Side-chain preferences of a nanobody modelled against a blue light sensor protein

The target, a blue light sensor protein from Comamonadaceae (possibly one domain of it), has the sequence: MNNEVLSQFAYHSTLAGGHGATCVGAIIKAARAFNATHGITGVLLFDGERFCQYIEGAPGALDTLVRRIRRDARHKDVVTLLHEPLYGGRRYPSWSMAFSDVDEDAIIGQMMASTPHAALALLKDRHLTLDIG

The starting binder is a nanobody (VHH) of 121 residues: DVQLQESGGGSVQAGGSLTLSCTASGLPYRGYAMGWYRQAPGKERELIATIFRSRSPTYKDSVQGRFIITRDNTGDNTKSTVTLQMNRLKPEDTAVYYCNTFHILTEEHTWGQGTRVTVSS

Here is the predicted structure of the unmutated complex.
């Protein structure tokens, strides 16, 4: 039955000044707990300065999370790549994350330079070494 | 296992400079921050500077603008060297400086043996 349309959101952002990589672990820990509890799936990339994330889930839970992401002072320059309904089911089985290497940071840069659907295709086709699966 | 080799340190007059170096081996490139803490006599160990990969350095306010941390990851991503350039040193910078690695997901620390820095008036 396809009577539940999901929501999806993708963005990139930059770690805010005054925050170091040591506080990112706390951010990721909290995100993992929240996303597991609220049925949010997707993937987060972090390269040491920039975040890029795709998330999907029930519209209410996802829209609440999107508002929290946009208000979070621990990052800045939040640019929405995609925020729309998702038909046809989830793209990810769980929420996971990967550290992106700085010198090999083609995926975040490529996604930032792409149209929203091209960015999602890049992310889906990319073989990521997950750090939290 | 992560292994740390520290070098540098010593004695200098106020206003002088010193460079500390730390090489971490057995360190997967992914997920680890590196940096320095220091401990003055009778004080708690305090964080001075951190860097993740070769980006996003952060500093304690009292050293901001005087200390510069950089990180170089060599070859096969099994070694990282961090350097702390300490400029315009003050007597209050006198402490034992500890190289540190921190895995940001597991929150596990590994510590160096410590390097004494003494700044004379």
């Amino acid at each position: 039955m396809n009577n539940e349309v999901l929501s999806q959101f993708a963005y990139h952002s930059t770690l805010a000044g005054g925050h170091g990589a040591t506080c990112v672990g706390a951010i990721i820990k909290a995100a993992r707990a929240f996303n597991a509890t609220h049925g949010i799936t997707g993937v987060l990339l972090f390269d040491g300065e920039r975040f890029c994330q795709y998330i999907e889930g029930a519209p209410g839970a996802l829209d609440t999370l999107v508002r929290r992401i946009r208000r979070d002072a621990r990052h800045k320059d939040v640019v929405t790549l995609l925020h729309e309904p998702l038909y046809g089911g989830r793209r990810y089985p769980s929420w996971s994350m990967a550290f992106s290497d700085v010198d090999e940071d083609a995926i975040i840069g490529q996604m930032m330079a792409s149209t929203p659907h091209a960015a999602l295709a890049l992310l889906k086709d990319r073989h990521l070494t997950l750090d939290i699966g | 296992d992560v292994q740390l080799q520290e070098s540098g340190g010593g004695s200098v007059q106020a206003g002088g400079s010193l460079t500390l170096s730390c090489t971490a081996s057995g360190l997967p490139y992914r997920g680890y921050a590196m940096g320095w803490y220091r401990q003055a006599p009778g004080k708690e160990r305090e964080l001075i500077a951190t860097i993740f990969r070769s980006r996003s350095p952060t500093y304690k306010d009292s050293v901001q603008g005087r200390f510069i941390i950089t990180r170089d990851n060599t070859g096969d991503n099994t070694k990282s060297t961090v350097t702390l350039q300490m400029n315009r040193l003050k007597p209050e910078d006198t402490a034992v400086y500890y190289c540190n690695t921190f895995h940001i997901l597991t929150e596990e620390h590994t510590w160096g043996q410590g390097t004494r820095v003494t700044v004379s008036s």

Residues are numbered sequentially along each chain, not by an antibody scheme. The site comprises a target helix bearing Ala21, Val24, Ile28 and Lys29, the strand residues Phe46 and Phe99, and neighbouring loops, one of them acidic. The nanobody initially meets it with all three CDRs. Nothing here was measured: the structures and all effects on binding are a model's predictions. Each mutant is built on, and compared with, the best design so far, called the incumbent.

The first mutation, Y29R in CDR1, is predicted to improve binding, and the mutant becomes the incumbent. Neither the tyrosine nor the arginine touches the target consistently, so direct contacts do not explain the gain. Added positive charge may suit the nearby acidic loop.

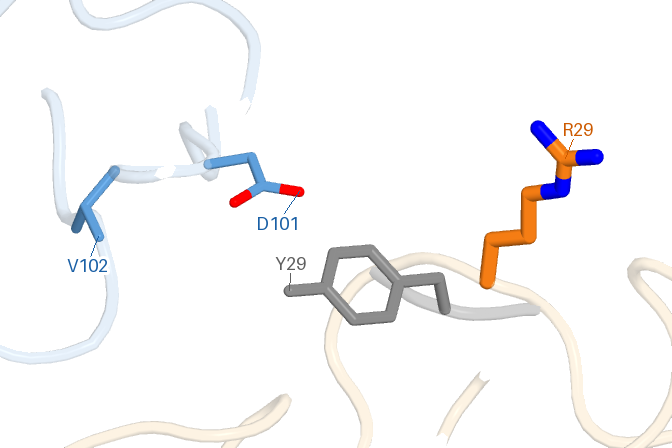
Y29R with target Asp101 and Val102; in the close-ups, old side chains are gray, new ones orange and target residues blue. Throughout, dashed lines are the polar contacts of just the one model drawn; the description keeps to bonds found in a majority of the models.

With F52W in CDR2, predicted affinity decreases sharply. The binder's Phe52 rests against target Phe46, Gly48 and Phe99, whereas the tryptophan mutant cannot be placed reliably on the target. The larger indole ring probably does not fit where a phenyl ring does, and phenylalanine stays.

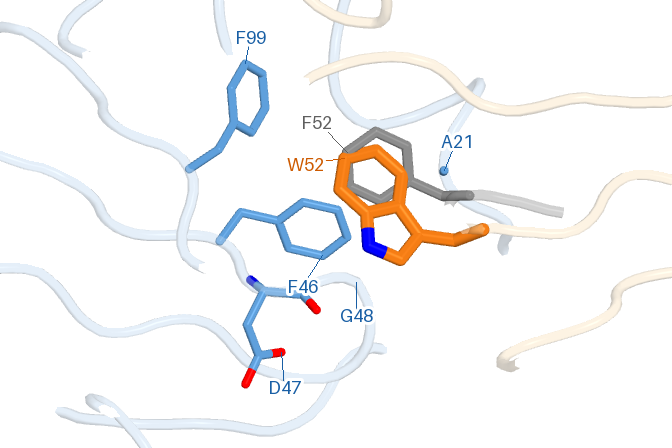
F52W with target Ala21, Phe46, Asp47, Gly48 and Phe99.

T58I/T106S/E108T is a better predicted binder and takes over as incumbent. In CDR2, Thr58 lies against target His19 and Gly20, and the more hydrophobic isoleucine against Gly18 and His19. The two CDR3 positions make no lasting contact before or after. The binder's Arg30 exchanges a salt bridge to target Asp131 for one to Glu104 and gains packing on Phe99 and Ser100, while CDR2 loses polar links to target Gly48 and Glu49. No single mutation can be credited.

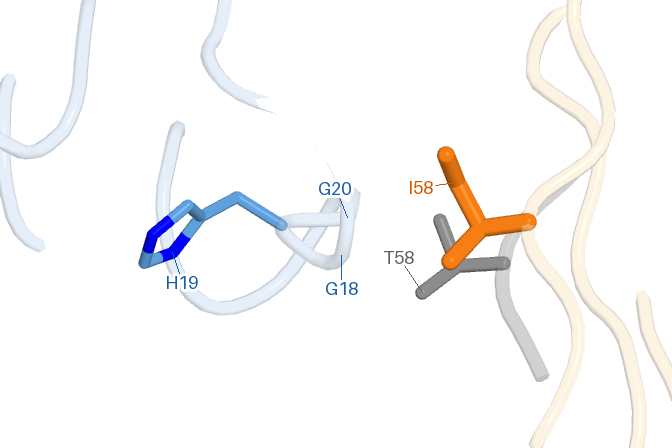
T58I with target Gly18, His19 and Gly20.

F52T/I104L is expected to reduce affinity greatly and is discarded. The incumbent's Phe52 spans target Leu15, Gly20, Ala21, Val24, Phe46 and Gly48; threonine reaches only Gly48, hydrogen bonding to its backbone. In CDR3, leucine keeps the contacts of Ile104 with target Ala21 and Phe99 but trades Val24 for Phe46. Lost hydrophobic packing at position 52 is the likelier cause, although the two mutations are not separated.

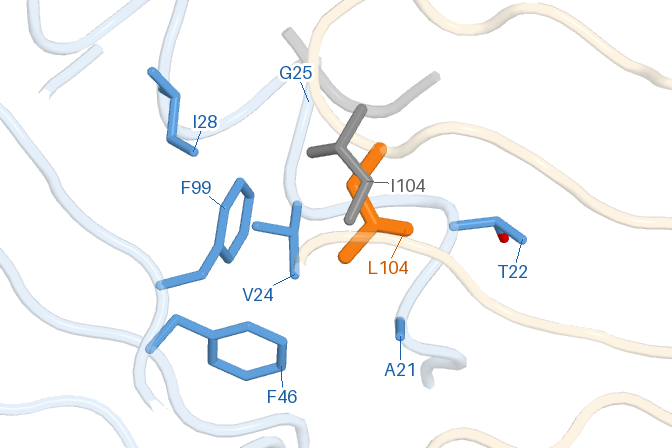
I104L with target Ala21, Thr22, Val24, Gly25, Ile28, Phe46 and Phe99.

R30V/G31F/I58L is a much poorer predicted binder and is not retained. In CDR1, Arg30 hydrogen bonds to the backbone of target Phe99 and pairs with Glu104 and Asp105, whereas valine merely packs against Phe99. The new Phe31 reaches target Phe99 and Thr129, where glycine only grazed Phe99, and Leu58 keeps target Gly18 but loses His19. The nanobody also shifts, breaking CDR2 salt bridges and bringing its Arg55 near the like-charged target Arg50. The added ring evidently does not compensate.

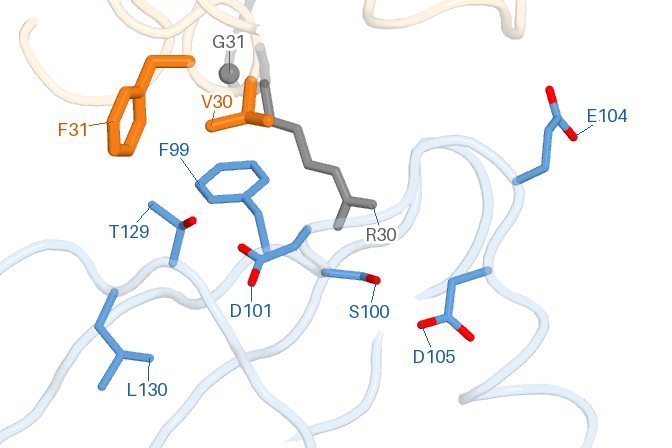
R30V and G31F with target Phe99, Ser100, Asp101, Glu104, Asp105, Thr129 and Leu130.

F52A/R53L/L105M is predicted to impair binding severely, leaving the incumbent in place. The mutant has no dependable bound arrangement. It gives up the Phe52 ring and the salt bridges from Arg53 to target Asp101 and Glu104, and it replaces Leu105, which nestles against target Ile28, Met97 and Phe99. Any of these could contribute, so the result says little about methionine itself.

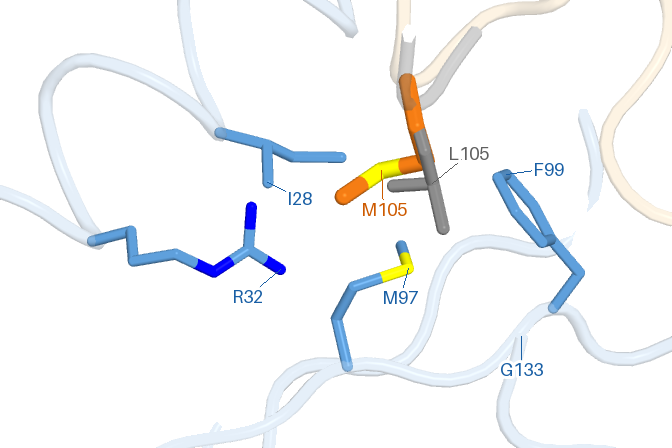
L105M with target Ile28, Arg32, Met97, Phe99 and Gly133.

With H103N/H109F in CDR3, predicted affinity increases, and both mutations are carried forward. Position 103 has no persistent target contact as either residue. Phe109 just brushes target Thr22, where the histidine made no steady contact, and the binder's Arg53 gains packing on target Asp101. These small changes hardly account for the result; an effect on the shape of CDR3 is possible.

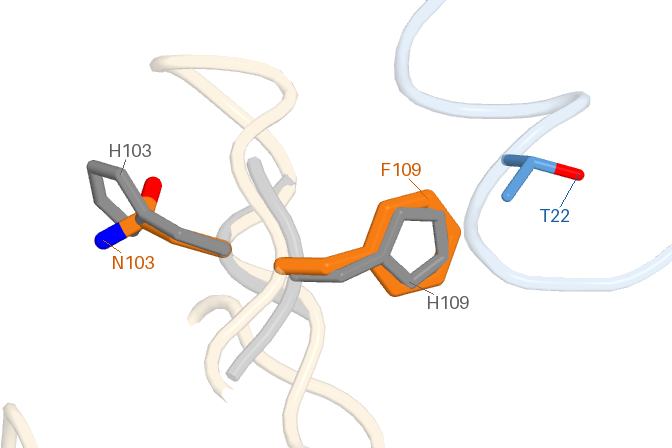
H103N and H109F with target Thr22.

R30Y/R55M/I104Q is predicted to diminish binding drastically and is set aside. No credible complex emerges. The mutations remove the salt bridges of Arg30 and those from Arg55 to target Glu49 and Asp103. They also put a polar amide where Ile104 meets the nonpolar target residues Ala21, Val24 and Phe99. Both charge pairing and hydrophobic fit probably suffer, in unknown proportions.

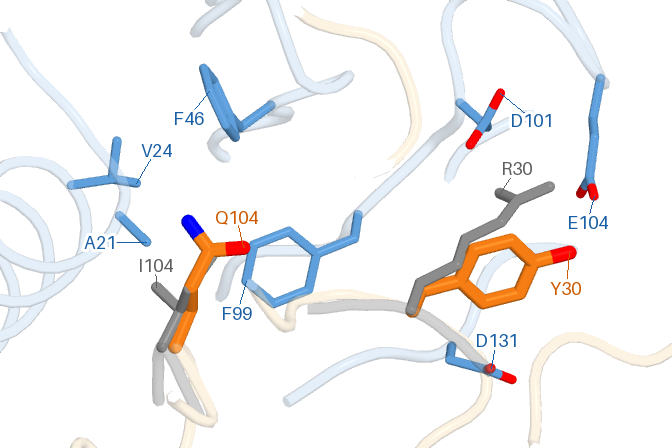
R30Y and I104Q, overlaid on the incumbent's pose, with target Ala21, Val24, Phe46, Phe99, Asp101, Glu104 and Asp131.

The CDR3 mutation E107I is expected to reduce affinity substantially, so glutamate remains. Glu107 lies along the target helix at Gly25 and Lys29 and forms a salt bridge with the lysine. With isoleucine, the model settles on no convincing pose. A branched hydrocarbon cannot pair with the lysine, which plausibly explains at least part of the loss.

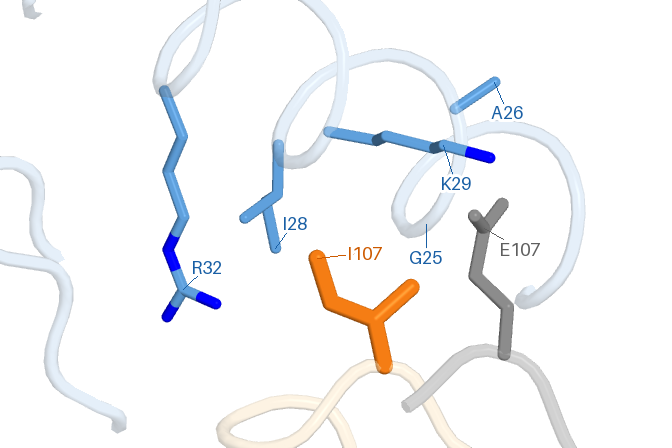
E107I with target Gly25, Ala26, Ile28, Lys29 and Arg32.

For L105K/F109N, predicted affinity decreases steeply, and the incumbent stands. Lysine abandons the packing of Leu105 on target Ile28, Met97 and Phe99 and touches only Gly133. Asn109 loses the faint contact with target Thr22. A charged side chain seems ill suited to the hydrophobic patch that leucine covers, though the asparagine may share responsibility.

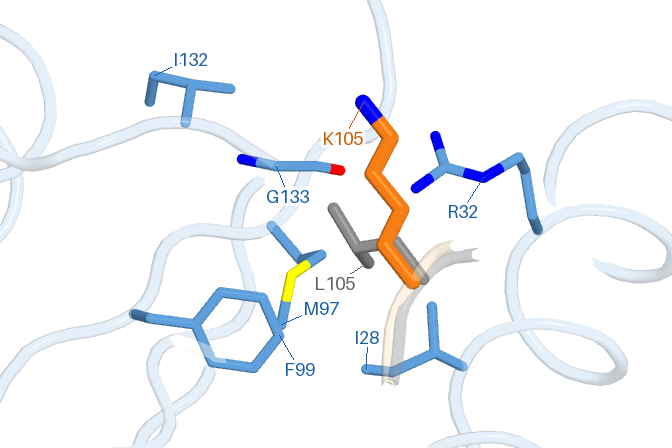
L105K with target Ile28, Arg32, Met97, Phe99, Ile132 and Gly133.

F102S, also in CDR3, yields a far poorer predicted binder and is rejected. Phe102 covers target Ala21 and Thr22 near the start of the helix, and the serine mutant's position on the target is uncertain. A small polar residue presumably cannot supply this packing, and the ring may also support the binder's own loop.

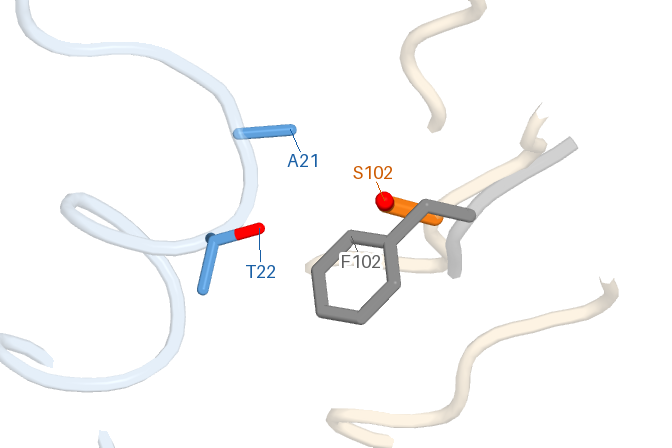
F102S with target Ala21 and Thr22.

R30E is predicted to impair binding and is not adopted. Glutamate still packs on target Phe99 but loses the arginine's backbone hydrogen bond, its contact with Ser100 and its salt bridges to Glu104 and Asp105. A salt bridge that the binder's Arg29 makes to target Glu104 in the incumbent also disappears, and binder Phe52 slides from target Gly20 and Ala21 toward Phe99. This isolated charge reversal suggests that the acidic loop favors a cation here.

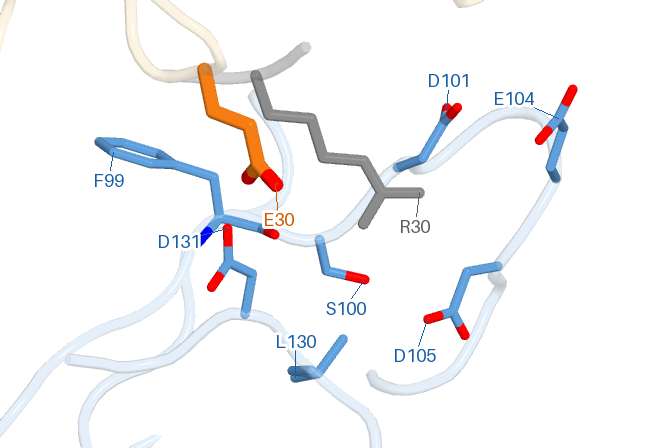
R30E with target Phe99, Ser100, Asp101, Glu104, Asp105, Leu130 and Asp131.

F52V/S54T/F109L is predicted to diminish binding strongly and goes no further. Valine keeps target Ala21 and Gly48 but falls short of Leu15, Gly20 and Phe46. In CDR2, Thr54 preserves the serine's hydrogen bond to target Asp103, while in CDR3 Leu109 loses the light touch on Thr22. Position 52 is the main suspect: together with the tryptophan, threonine and alanine mutants, this points to a space matched to phenylalanine.

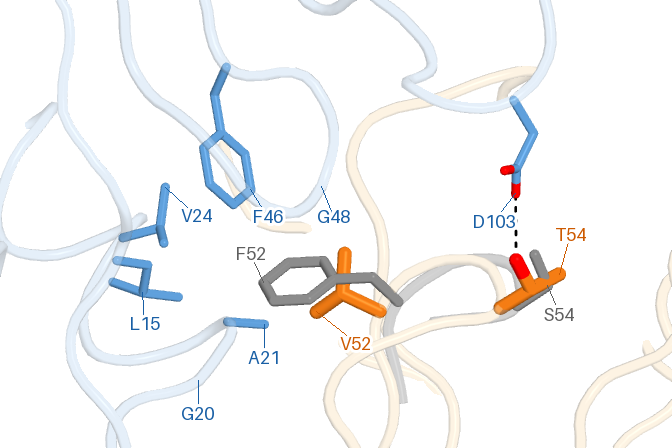
F52V and S54T with target Leu15, Gly20, Ala21, Val24, Phe46, Gly48 and Asp103.

I104V is a poorer predicted binder, and isoleucine is kept. Valine, one methylene shorter, still meets target Val24 and Phe99 but no longer Ala21, and the binder's Phe52 loses target Gly20. Isoleucine appears to fill this surface particularly well; the mutant containing its isomer leucine also loses a contact with the helix.

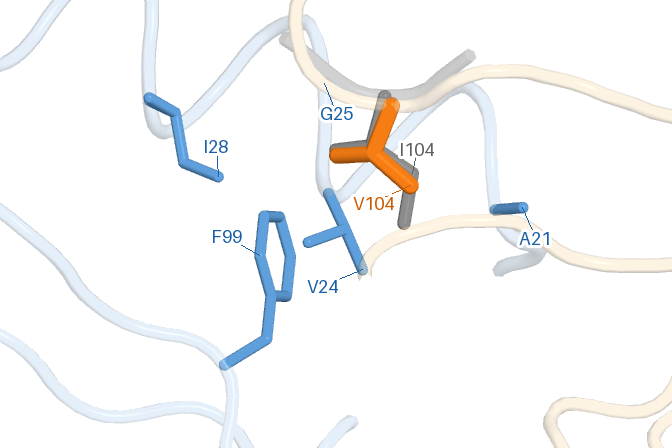
I104V with target Ala21, Val24, Gly25, Ile28 and Phe99.

E107Y is expected to reduce affinity, and the incumbent is unchanged. Tyrosine packs on target Gly25 and Ala26 but forfeits both the packing and the salt bridge with Lys29, and the binder's CDR1 arginines lose some of their pairing with the acidic loop. The penalty is smaller than with isoleucine, perhaps because the ring can still lie along the helix, but neither neutral residue matches glutamate.

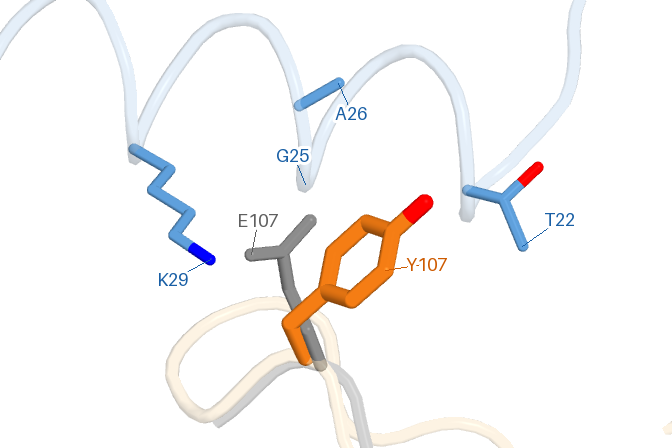
E107Y with target Thr22, Gly25, Ala26 and Lys29.

The best design overall therefore carries Y29R/T58I/H103N/T106S/E108T/H109F. It is a far better predicted binder than the starting nanobody, and its interface is modelled with confidence. Its sequence is: DVQLQESGGGSVQAGGSLTLSCTASGLPRRGYAMGWYRQAPGKERELIATIFRSRSPIYKDSVQGRFIITRDNTGDNTKSTVTLQMNRLKPEDTAVYYCNTFNILSETFTWGQGTRVTVSS

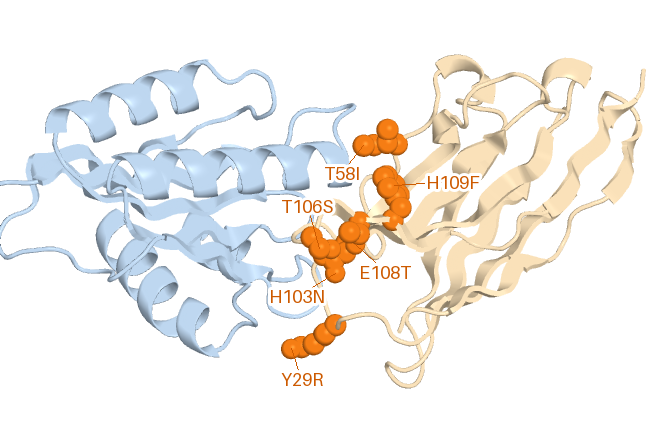
The final complex, with the target in pale blue, the binder in pale orange and side chains that differ from the start as orange spheres.

Against this target, the predictions favor a closely fitted hydrophobic core bordered by complementary charges. The core uses binder Phe52 against target Leu15, Ala21 and Phe46, binder Phe102 over Ala21 and Thr22, binder Ile104 against Ala21, Val24 and Phe99, and binder Leu105 against Ile28, Met97 and Phe99. Around it, binder arginines 29, 30, 53 and 55 pair with target Glu49 and the acidic loop from Asp101 to Asp105, while binder Glu107 pairs with target Lys29. Single mutants support the choices at binder positions 29, 30, 52, 102, 104 and 107; evidence for the others comes from contacts and combined mutations.

The predictions disfavor enlarging or shrinking Phe52, shortening Ile104, putting polar or charged groups in the core, reversing the charge of Arg30 and neutralizing Glu107. The predicted gains all come from mutants that leave these residues intact and alter the periphery, including binder Ile58 beside target Gly18 and His19 and several positions with little direct contact.